# Editing an antibody Fv against ribosomal protein bS18

The target is small ribosomal subunit protein bS18 from Streptomycetaceae.

Target sequence: MPRKPDTKTGRKPDRKTGRSPAKDRANPLDRAGVEYIDYKDTDLLRKFLSDRGKIRSRRVTRVTAQQQRRLSRAIKNAREMALLPYGSR

Starting Fv, numbered sequentially along each chain: VH: QVQLQQSGPELVRPGVSVKISCKGSGYTFTSRTLHWVKQSHAESLEWIGVIAPKLGESNYNQKFKDKATMTVDISSSTAYLELARLTSEDSAIYYCARRNPELNSFDYWGQGTLVTVSS VL: DIVMTQTPKFLLVSAGDKVTITCKASQSVGIFLTWYQQKPGQSPKLLIYYASTRYAGVPDRFTGSGYGTDFTFTISTVQAEDLAVYFCQQNLRLPFTFGGGTKVEIK

Here is the predicted structure of the unmutated complex.
Amino acid sequence: MPRKPDTKTGRKPDRKTGRSPAKDRANPLDRAGVEYIDYKDTDLLRKFLSDRGKIRSRRVTRVTAQQQRRLSRAIKNAREMALLPYGSR
Amino acid sequence: QVQLQQSGPELVRPGVSVKISCKGSGYTFTSRTLHWVKQSHAESLEWIGVIAPKLGESNYNQKFKDKATMTVDISSSTAYLELARLTSEDSAIYYCARRNPELNSFDYWGQGTLVTVSS
Amino acid sequence: DIVMTQTPKFLLVSAGDKVTITCKASQSVGIFLTWYQQKPGQSPKLLIYYASTRYAGVPDRFTGSGYGTDFTFTISTVQAEDLAVYFCQQNLRLPFTFGGGTKVEIK
């Protein structure tokens, strides 16, 4: 069976999965039925931030590339509203 | 130079409302959030809320949600804090402060507006 | 709400003394802790952000350290112009919350 592409990193995907239905692990957004990522939902958005306030990579978040872009945009908006901190440098 | 210029002191009776202004200059007014802070005593600072002029949206400390209303007038680069149904507990100095997003801190503060509620 | 407990409330010191102020958060705030100075009759001024980074123009005698729940602010050799109230503030979560302040007076 062909291996599925790994799109988590975007630039240099390392790995893909085998035939196992390991993808039964639903990504957290699909499992929760989240269609729209609301930047005011800081409880949701904090699940995708590190302790230093940086946005976690897709390898950790396990969301689709489109979902990752929407998360990043929502987090940016939340930071502009002072709902979330910026990541430290 | 960045400056936040607040309106002058207010002496008011209990039960009325007051509206305080904070005029921002020396920066693009819509590029930063403005925050309001209450100082009841020399050692007591309380965050009231934030308003984002760009988005026209606010978030309030729940403690002040029924007391305070924040608005902005972008054309005059001015933020407002309205305090309703004043009591002696509302007597304080009220500050506006600008958040610097890179520092996650208030880098510029207004000079403060003293509100005195007396019977 | 995250409660910030700041100690001591008051210090009377001599010029040249070391001042140490502590700030404890009721839950972790990571590095998202800021120190402000408020001199008599003035607005607060930013001294230290991200727990330990000095704001532009802040003298080297002002230092901050800590992570998570326990933070320390130090004035290594206090000067007469350092008479002020000092506040810590967490800025990880709304509502932002301040410590109760430390009034520093110079003999």

All structures and binding effects described here are computed, not measured.

## Step 1: L:Phe96Arg

The predicted effect of L:Phe96Arg on binding is unfavorable. In the light chain's CDR-L3, L:Phe96 only grazes the target's Ala82. With arginine there, no reliable binding mode emerges, perhaps because a charge is poorly accommodated beside that small nonpolar residue. The starting design remains the running best.

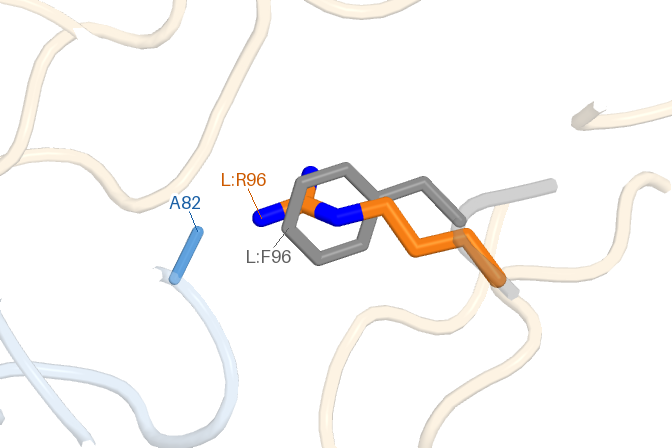
L:Phe96Arg near target Ala82, with the old side chain gray, the new one orange and target residues blue. Only one of the repeated predictions is pictured each time, with dashes for its possible hydrogen bonds; the discussion ignores those that don't recur across predictions.

## Step 2: H:Asn104His

Carrying H:Asn104His, the Fv is probably a weaker binder than the running best. In the heavy chain's CDR-H3, H:Asn104 rests against target Pro85 and hydrogen-bonds to the Tyr86 backbone. The bulkier histidine may not fit, but its placement is too uncertain to tell. Asparagine stays.

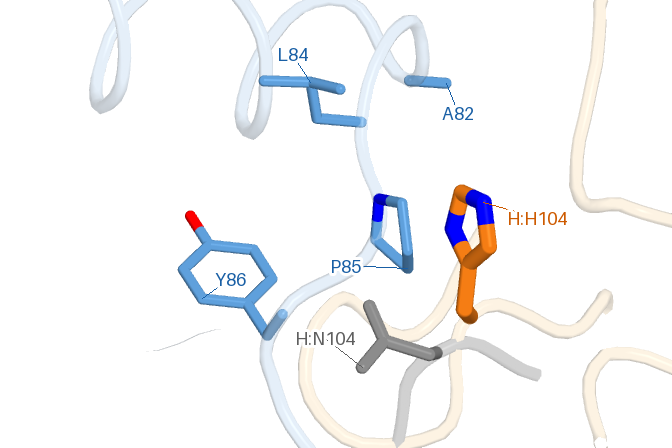
H:Asn104His with target Ala82, Leu84, Pro85 and Tyr86.

## Step 3: H:Pro101Lys

Predicted binding improves with H:Pro101Lys. Both side chains lie against target Tyr86, so the new contacts are elsewhere: H:Val50 meets target Ala82, and H:Asn59 hydrogen-bonds to the Met81 backbone. Removing the rigid proline from CDR-H3 may let the interface settle differently. The edit is carried forward.

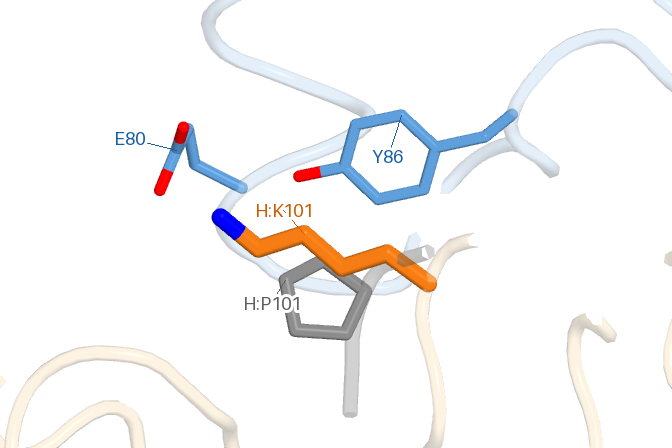
H:Pro101Lys with target Glu80 and Tyr86.

## Step 4: H:Glu57Lys

H:Glu57Lys is expected to come out ahead of the running best. This CDR-H2 position keeps its contact with target Met81 but gives up a hydrogen bond to Tyr39, and H:Ala52 also loses touch with Met81. These losses do not explain the gain, but the lysine is kept.

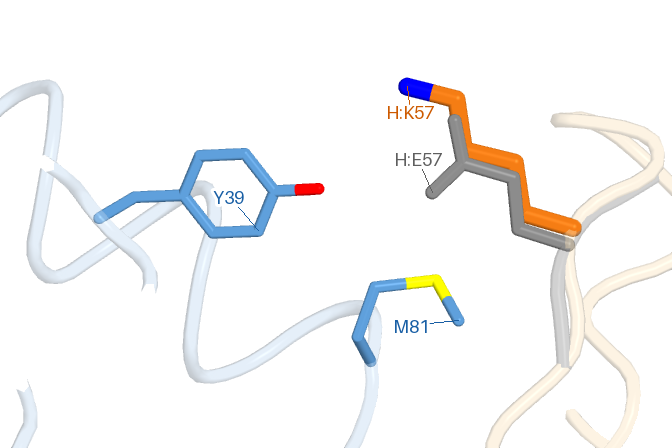
H:Glu57Lys with target Tyr39 and Met81.

## Step 5: L:Phe96Gln

The model suggests that L:Phe96Gln lowers affinity. Glutamine makes no lasting target contact, and new interactions elsewhere (H:Arg99 with the target's Leu84 backbone, L:Tyr67 with Asp51) do not compensate. Since arginine also fares poorly, the phenylalanine ring may support the surrounding loops. It stays.

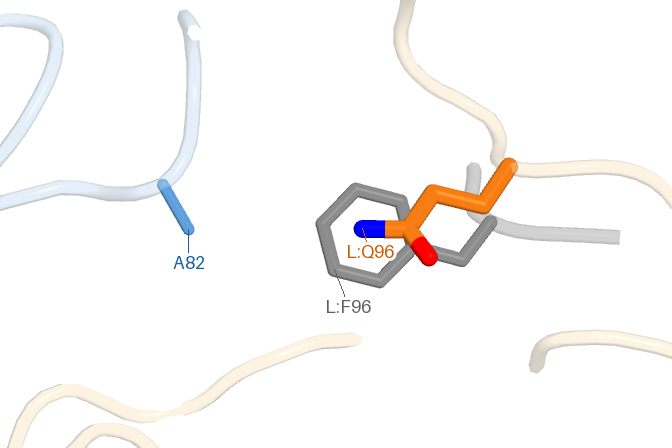
L:Phe96Gln near target Ala82.

## Step 6: H:Asn104His

Carrying H:Asn104His, now alongside both new lysines, the Fv is greatly impaired in predicted binding. Histidine still touches target Pro85 and Tyr86 but loses the hydrogen bond to the Tyr86 backbone. Despite new contacts elsewhere, H:Asn59 also releases target Met81, and L:Ile31 and L:Phe32 release Arg52. The ring seems to unsettle both chains, and the edit is dropped.

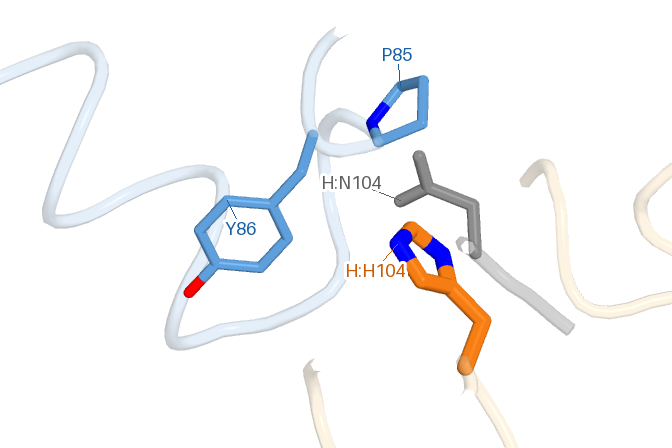
H:Asn104His with target Pro85 and Tyr86.

## Step 7: L:Arg93Glu

For L:Arg93Glu, the computed effect on binding is neutral. In CDR-L3, L:Arg93 forms a salt bridge with target Asp43 while lying against the like-charged Arg46. Glutamate pairs with Arg46 instead, apparently trading one salt bridge for another of similar worth. The running best keeps arginine.

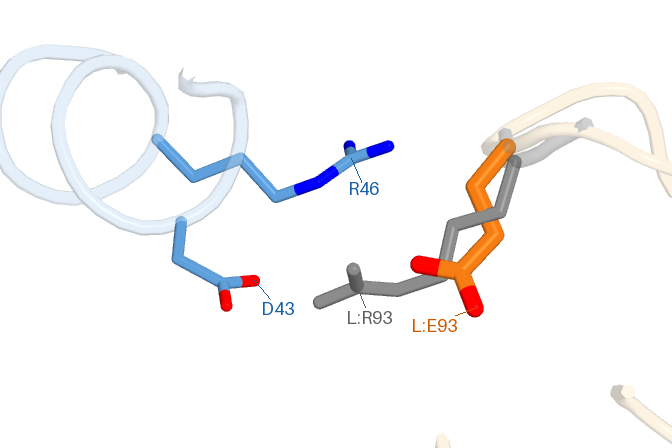
L:Arg93Glu with target Asp43 and Arg46.

## Step 8: H:Asn104Asp

With H:Asn104Asp, the Fv is probably a stronger binder than the running best. Aspartate preserves asparagine's contacts and adds a hydrogen bond to the target's Gly87 backbone. L:Phe32 and L:Tyr50 also engage Gly87, and H:Arg99 bonds to the Leu84 backbone. A compact carboxylate accepts hydrogen bonds from backbone amides well, which may steady this target loop. The edit is carried forward.

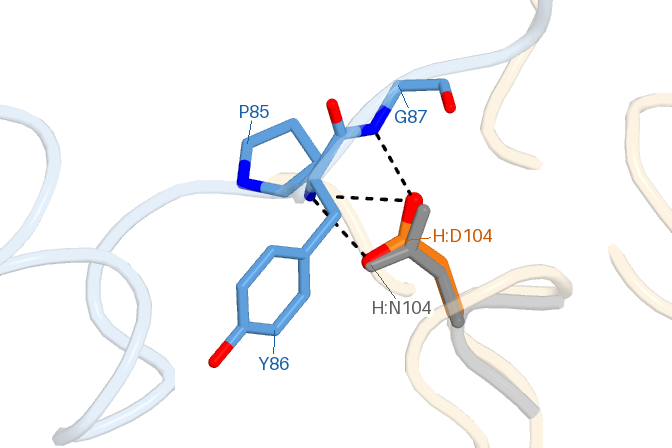
H:Asn104Asp with target Pro85, Tyr86 and Gly87.

## Step 9: H:His35Met

Predicted binding holds with H:His35Met. The CDR-H1 histidine only brushes target Ala82, and methionine finds no stable partner. Nearby H:Thr33 gains a hydrogen bond to the target's Glu80 backbone without a clear net benefit, so histidine is retained.

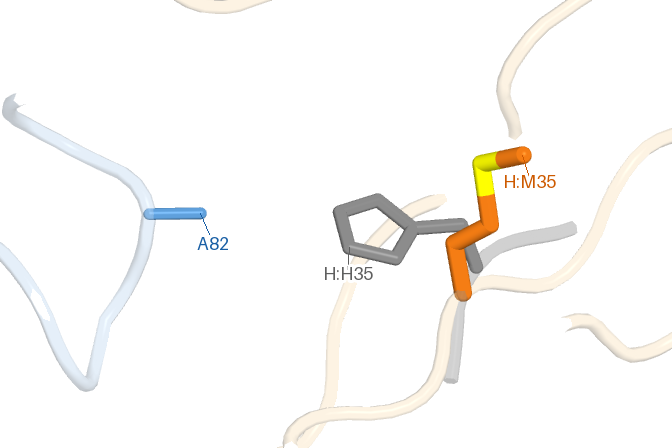
H:His35Met near target Ala82.

## Step 10: H:Ser58Val

H:Ser58Val should come out level with the running best in the predictions. Serine and valine alike sit at the fringe of target Met81, so this CDR-H2 position probably has little to gain from a more hydrophobic side chain. Serine stays.

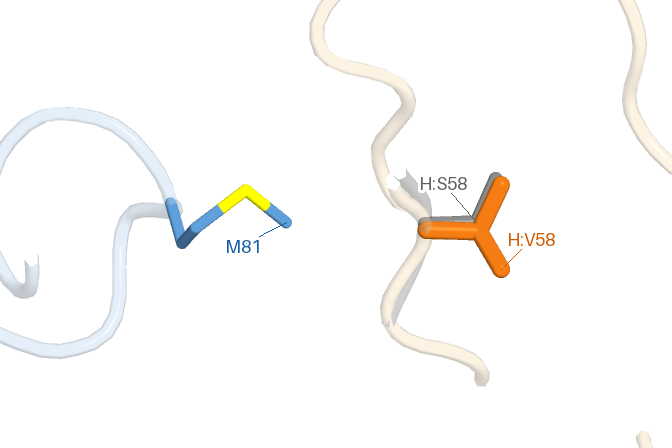
H:Ser58Val near target Met81.

## Step 11: H:Arg99Leu/L:Gly30Lys

The model suggests that H:Arg99Leu/L:Gly30Lys leaves affinity higher than before. In CDR-H3, leucine gives up arginine's hydrogen bonds to the target's Arg79 and Leu84 backbones and its packing with Ala82 and Tyr86. In CDR-L1, lysine reaches where glycine made no lasting contact, lying against target Asp51 and forming a salt bridge. That charge pair is a plausible contributor, but neither edit is tried alone, so the credit is shared. Both are carried forward.

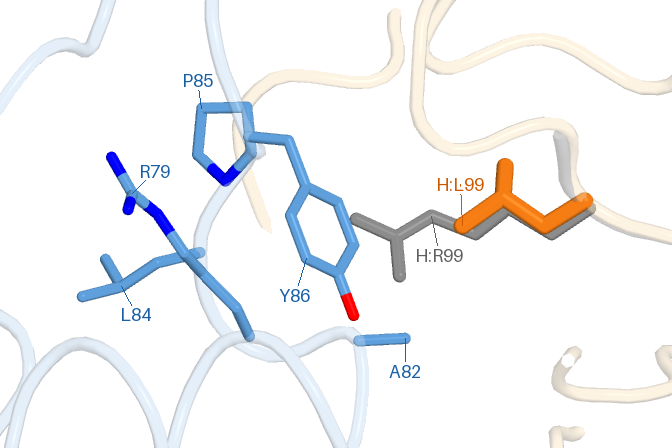
H:Arg99Leu with target Arg79, Ala82, Leu84, Pro85 and Tyr86.

## Step 12: L:Arg93Asn

Carrying L:Arg93Asn, the Fv falls below the running best in predicted binding. Asparagine hydrogen-bonds to target Arg46 but forfeits the salt bridge with Asp43. Read alongside the glutamate result, this suggests that a salt bridge of either polarity serves better here than a neutral hydrogen bond. Arginine stays.

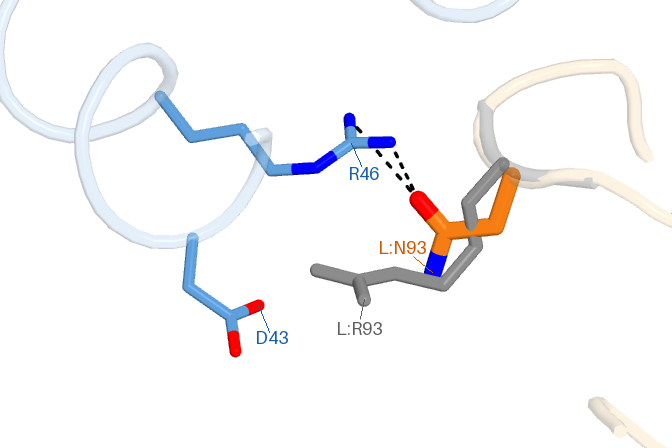
L:Arg93Asn with target Asp43 and Arg46.

## Step 13: L:Tyr50Trp

The computed verdict on L:Tyr50Trp is unfavorable for binding. Both rings cover target Gly87 and Ser88 from CDR-L2, but only tyrosine hydrogen-bonds to the Gly87 backbone. The larger ring apparently cannot make up for the missing hydroxyl, and the edit is discarded.

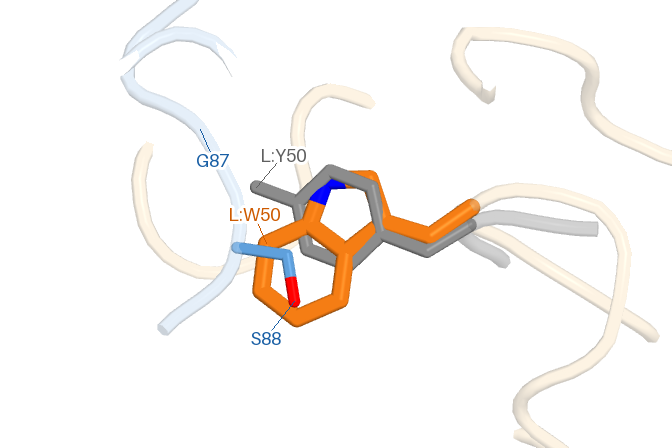
L:Tyr50Trp with target Gly87 and Ser88.

## Step 14: L:Ile31Gln

With L:Ile31Gln, the Fv is probably a far weaker binder than the running best. In CDR-L1, isoleucine sits against target Arg52, whose long side chain offers nonpolar surface despite its charged tip. Glutamine only skims Asp51, Arg52 and Ser88, suggesting that snug hydrophobic contact matters here. Isoleucine stays.

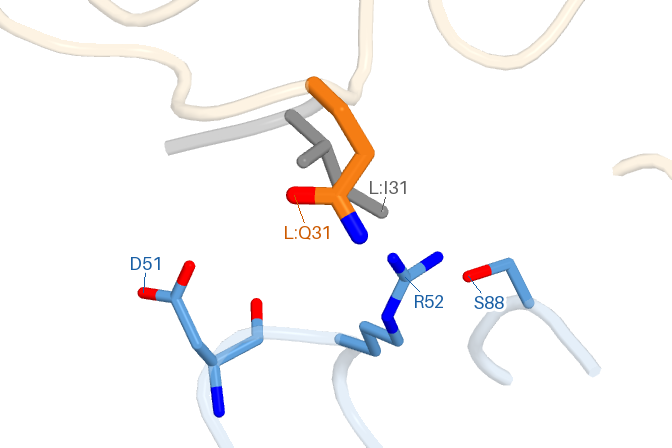
L:Ile31Gln with target Asp51, Arg52 and Ser88.

## Step 15: L:Leu92Val

Modelled binding holds with L:Leu92Val. The shorter valine no longer reaches target Arg46 and Pro85 with its side chain, but the hydrogen bond from this CDR-L3 position's backbone to Arg46 survives. That bond may matter more than the packing. The running best keeps leucine.

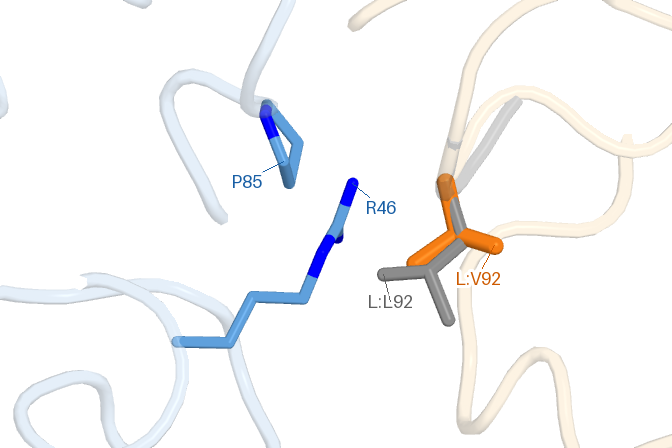
L:Leu92Val with target Arg46 and Pro85.

## Step 16: L:Ile31Asn/L:Tyr50Lys

L:Ile31Asn/L:Tyr50Lys is expected to finish far behind the running best. The pair removes the isoleucine lying against target Arg52 and the tyrosine engaging Gly87 and Ser88, and the complex cannot be modelled reliably. The blame cannot be divided, although the result agrees with earlier edits at both positions. Neither is kept.

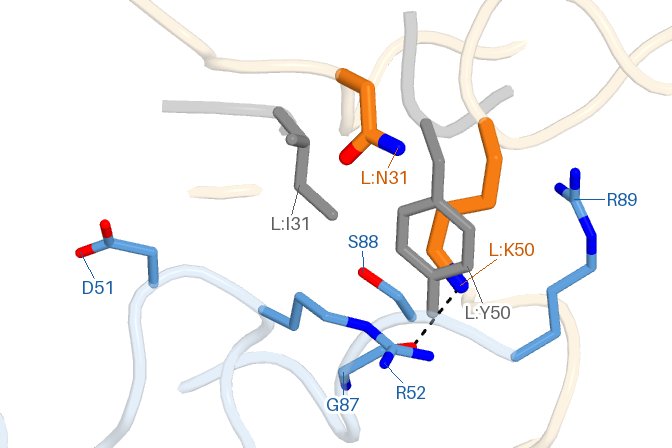
L:Ile31Asn/L:Tyr50Lys with target Asp51, Arg52, Gly87, Ser88 and Arg89.

## Step 17: L:Phe32Tyr/L:Phe96Ile

The model suggests that L:Phe32Tyr/L:Phe96Ile leaves affinity much lower than before. In CDR-L1, tyrosine gains hydrogen bonds to the target's Asp51 and Gly53 backbones and still touches Pro85 and Gly87, but no longer packs against Arg52 and Gly53. Isoleucine loses the faint contact with target Ala82, while L:Tyr67 comes to rest against Asp51. Other replacements of L:Phe96 also fare poorly, so the tyrosine need not be the cause. Both edits are dropped.

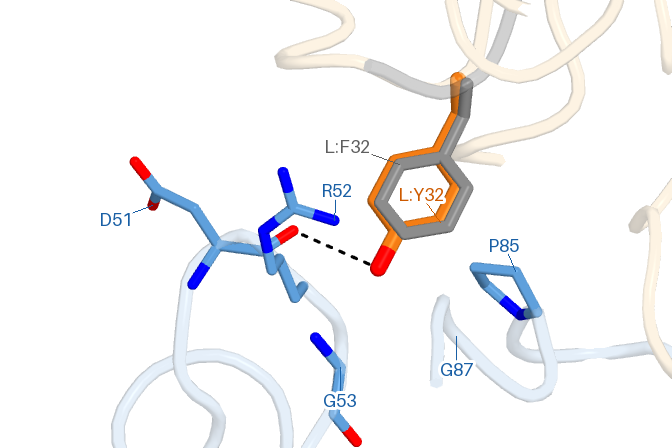
L:Phe32Tyr with target Asp51, Arg52, Gly53, Pro85 and Gly87.

## The final design

The overall best carries H:Glu57Lys/H:Arg99Leu/H:Pro101Lys/H:Asn104Asp/L:Gly30Lys and is predicted to bind far better than the starting Fv.

Final sequence: VH: QVQLQQSGPELVRPGVSVKISCKGSGYTFTSRTLHWVKQSHAESLEWIGVIAPKLGKSNYNQKFKDKATMTVDISSSTAYLELARLTSEDSAIYYCARLNKELDSFDYWGQGTLVTVSS VL: DIVMTQTPKFLLVSAGDKVTITCKASQSVKIFLTWYQQKPGQSPKLLIYYASTRYAGVPDRFTGSGYGTDFTFTISTVQAEDLAVYFCQQNLRLPFTFGGGTKVEIK

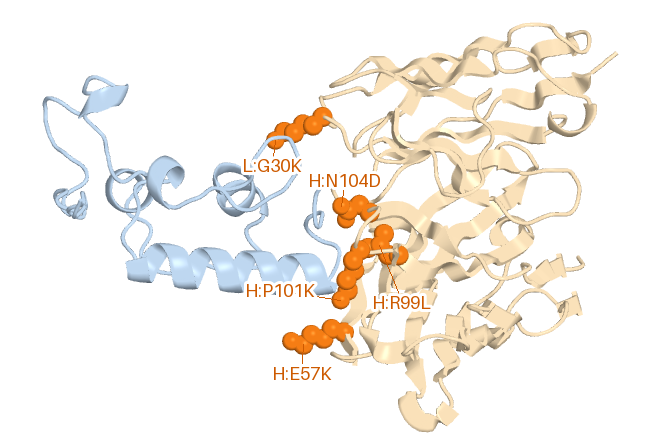
The whole final complex, with the target pale blue, the binder pale orange and the side chains that differ from the start as orange spheres.

## What this target wants from a binder

Along the target's Pro85 to Ser88 loop, the predictions favor side chains that both pack and hydrogen-bond to the backbone: a compact acceptor at H:Asp104 and a hydroxyl-bearing ring at L:Tyr50. H:Lys101 flanks Tyr86, in a position where lysine is preferred to proline.

Around target Asp51 to Gly53, they favor hydrophobic contact with Arg52 from L:Ile31 and L:Phe32. L:Tyr67 hydrogen-bonds to Asp51 and L:Lys30 pairs with its charge, though the lysine's benefit is seen only together with H:Leu99. At target Asp43 and Arg46, they favor a salt bridge from either L:Arg93 or L:Glu93, beside the backbone hydrogen bond from L:Leu92.

Target Met81 to Leu83 is met by packing from H:Val50, H:Leu55, H:Lys57 and L:Leu94, plus a hydrogen bond from H:Asn59. Lysine is preferred to glutamate at H:57.

The predictions argue against histidine at H:104, tryptophan at L:50, a polar amide at L:31 or L:93, and replacing L:Phe96, however little of the target it touches.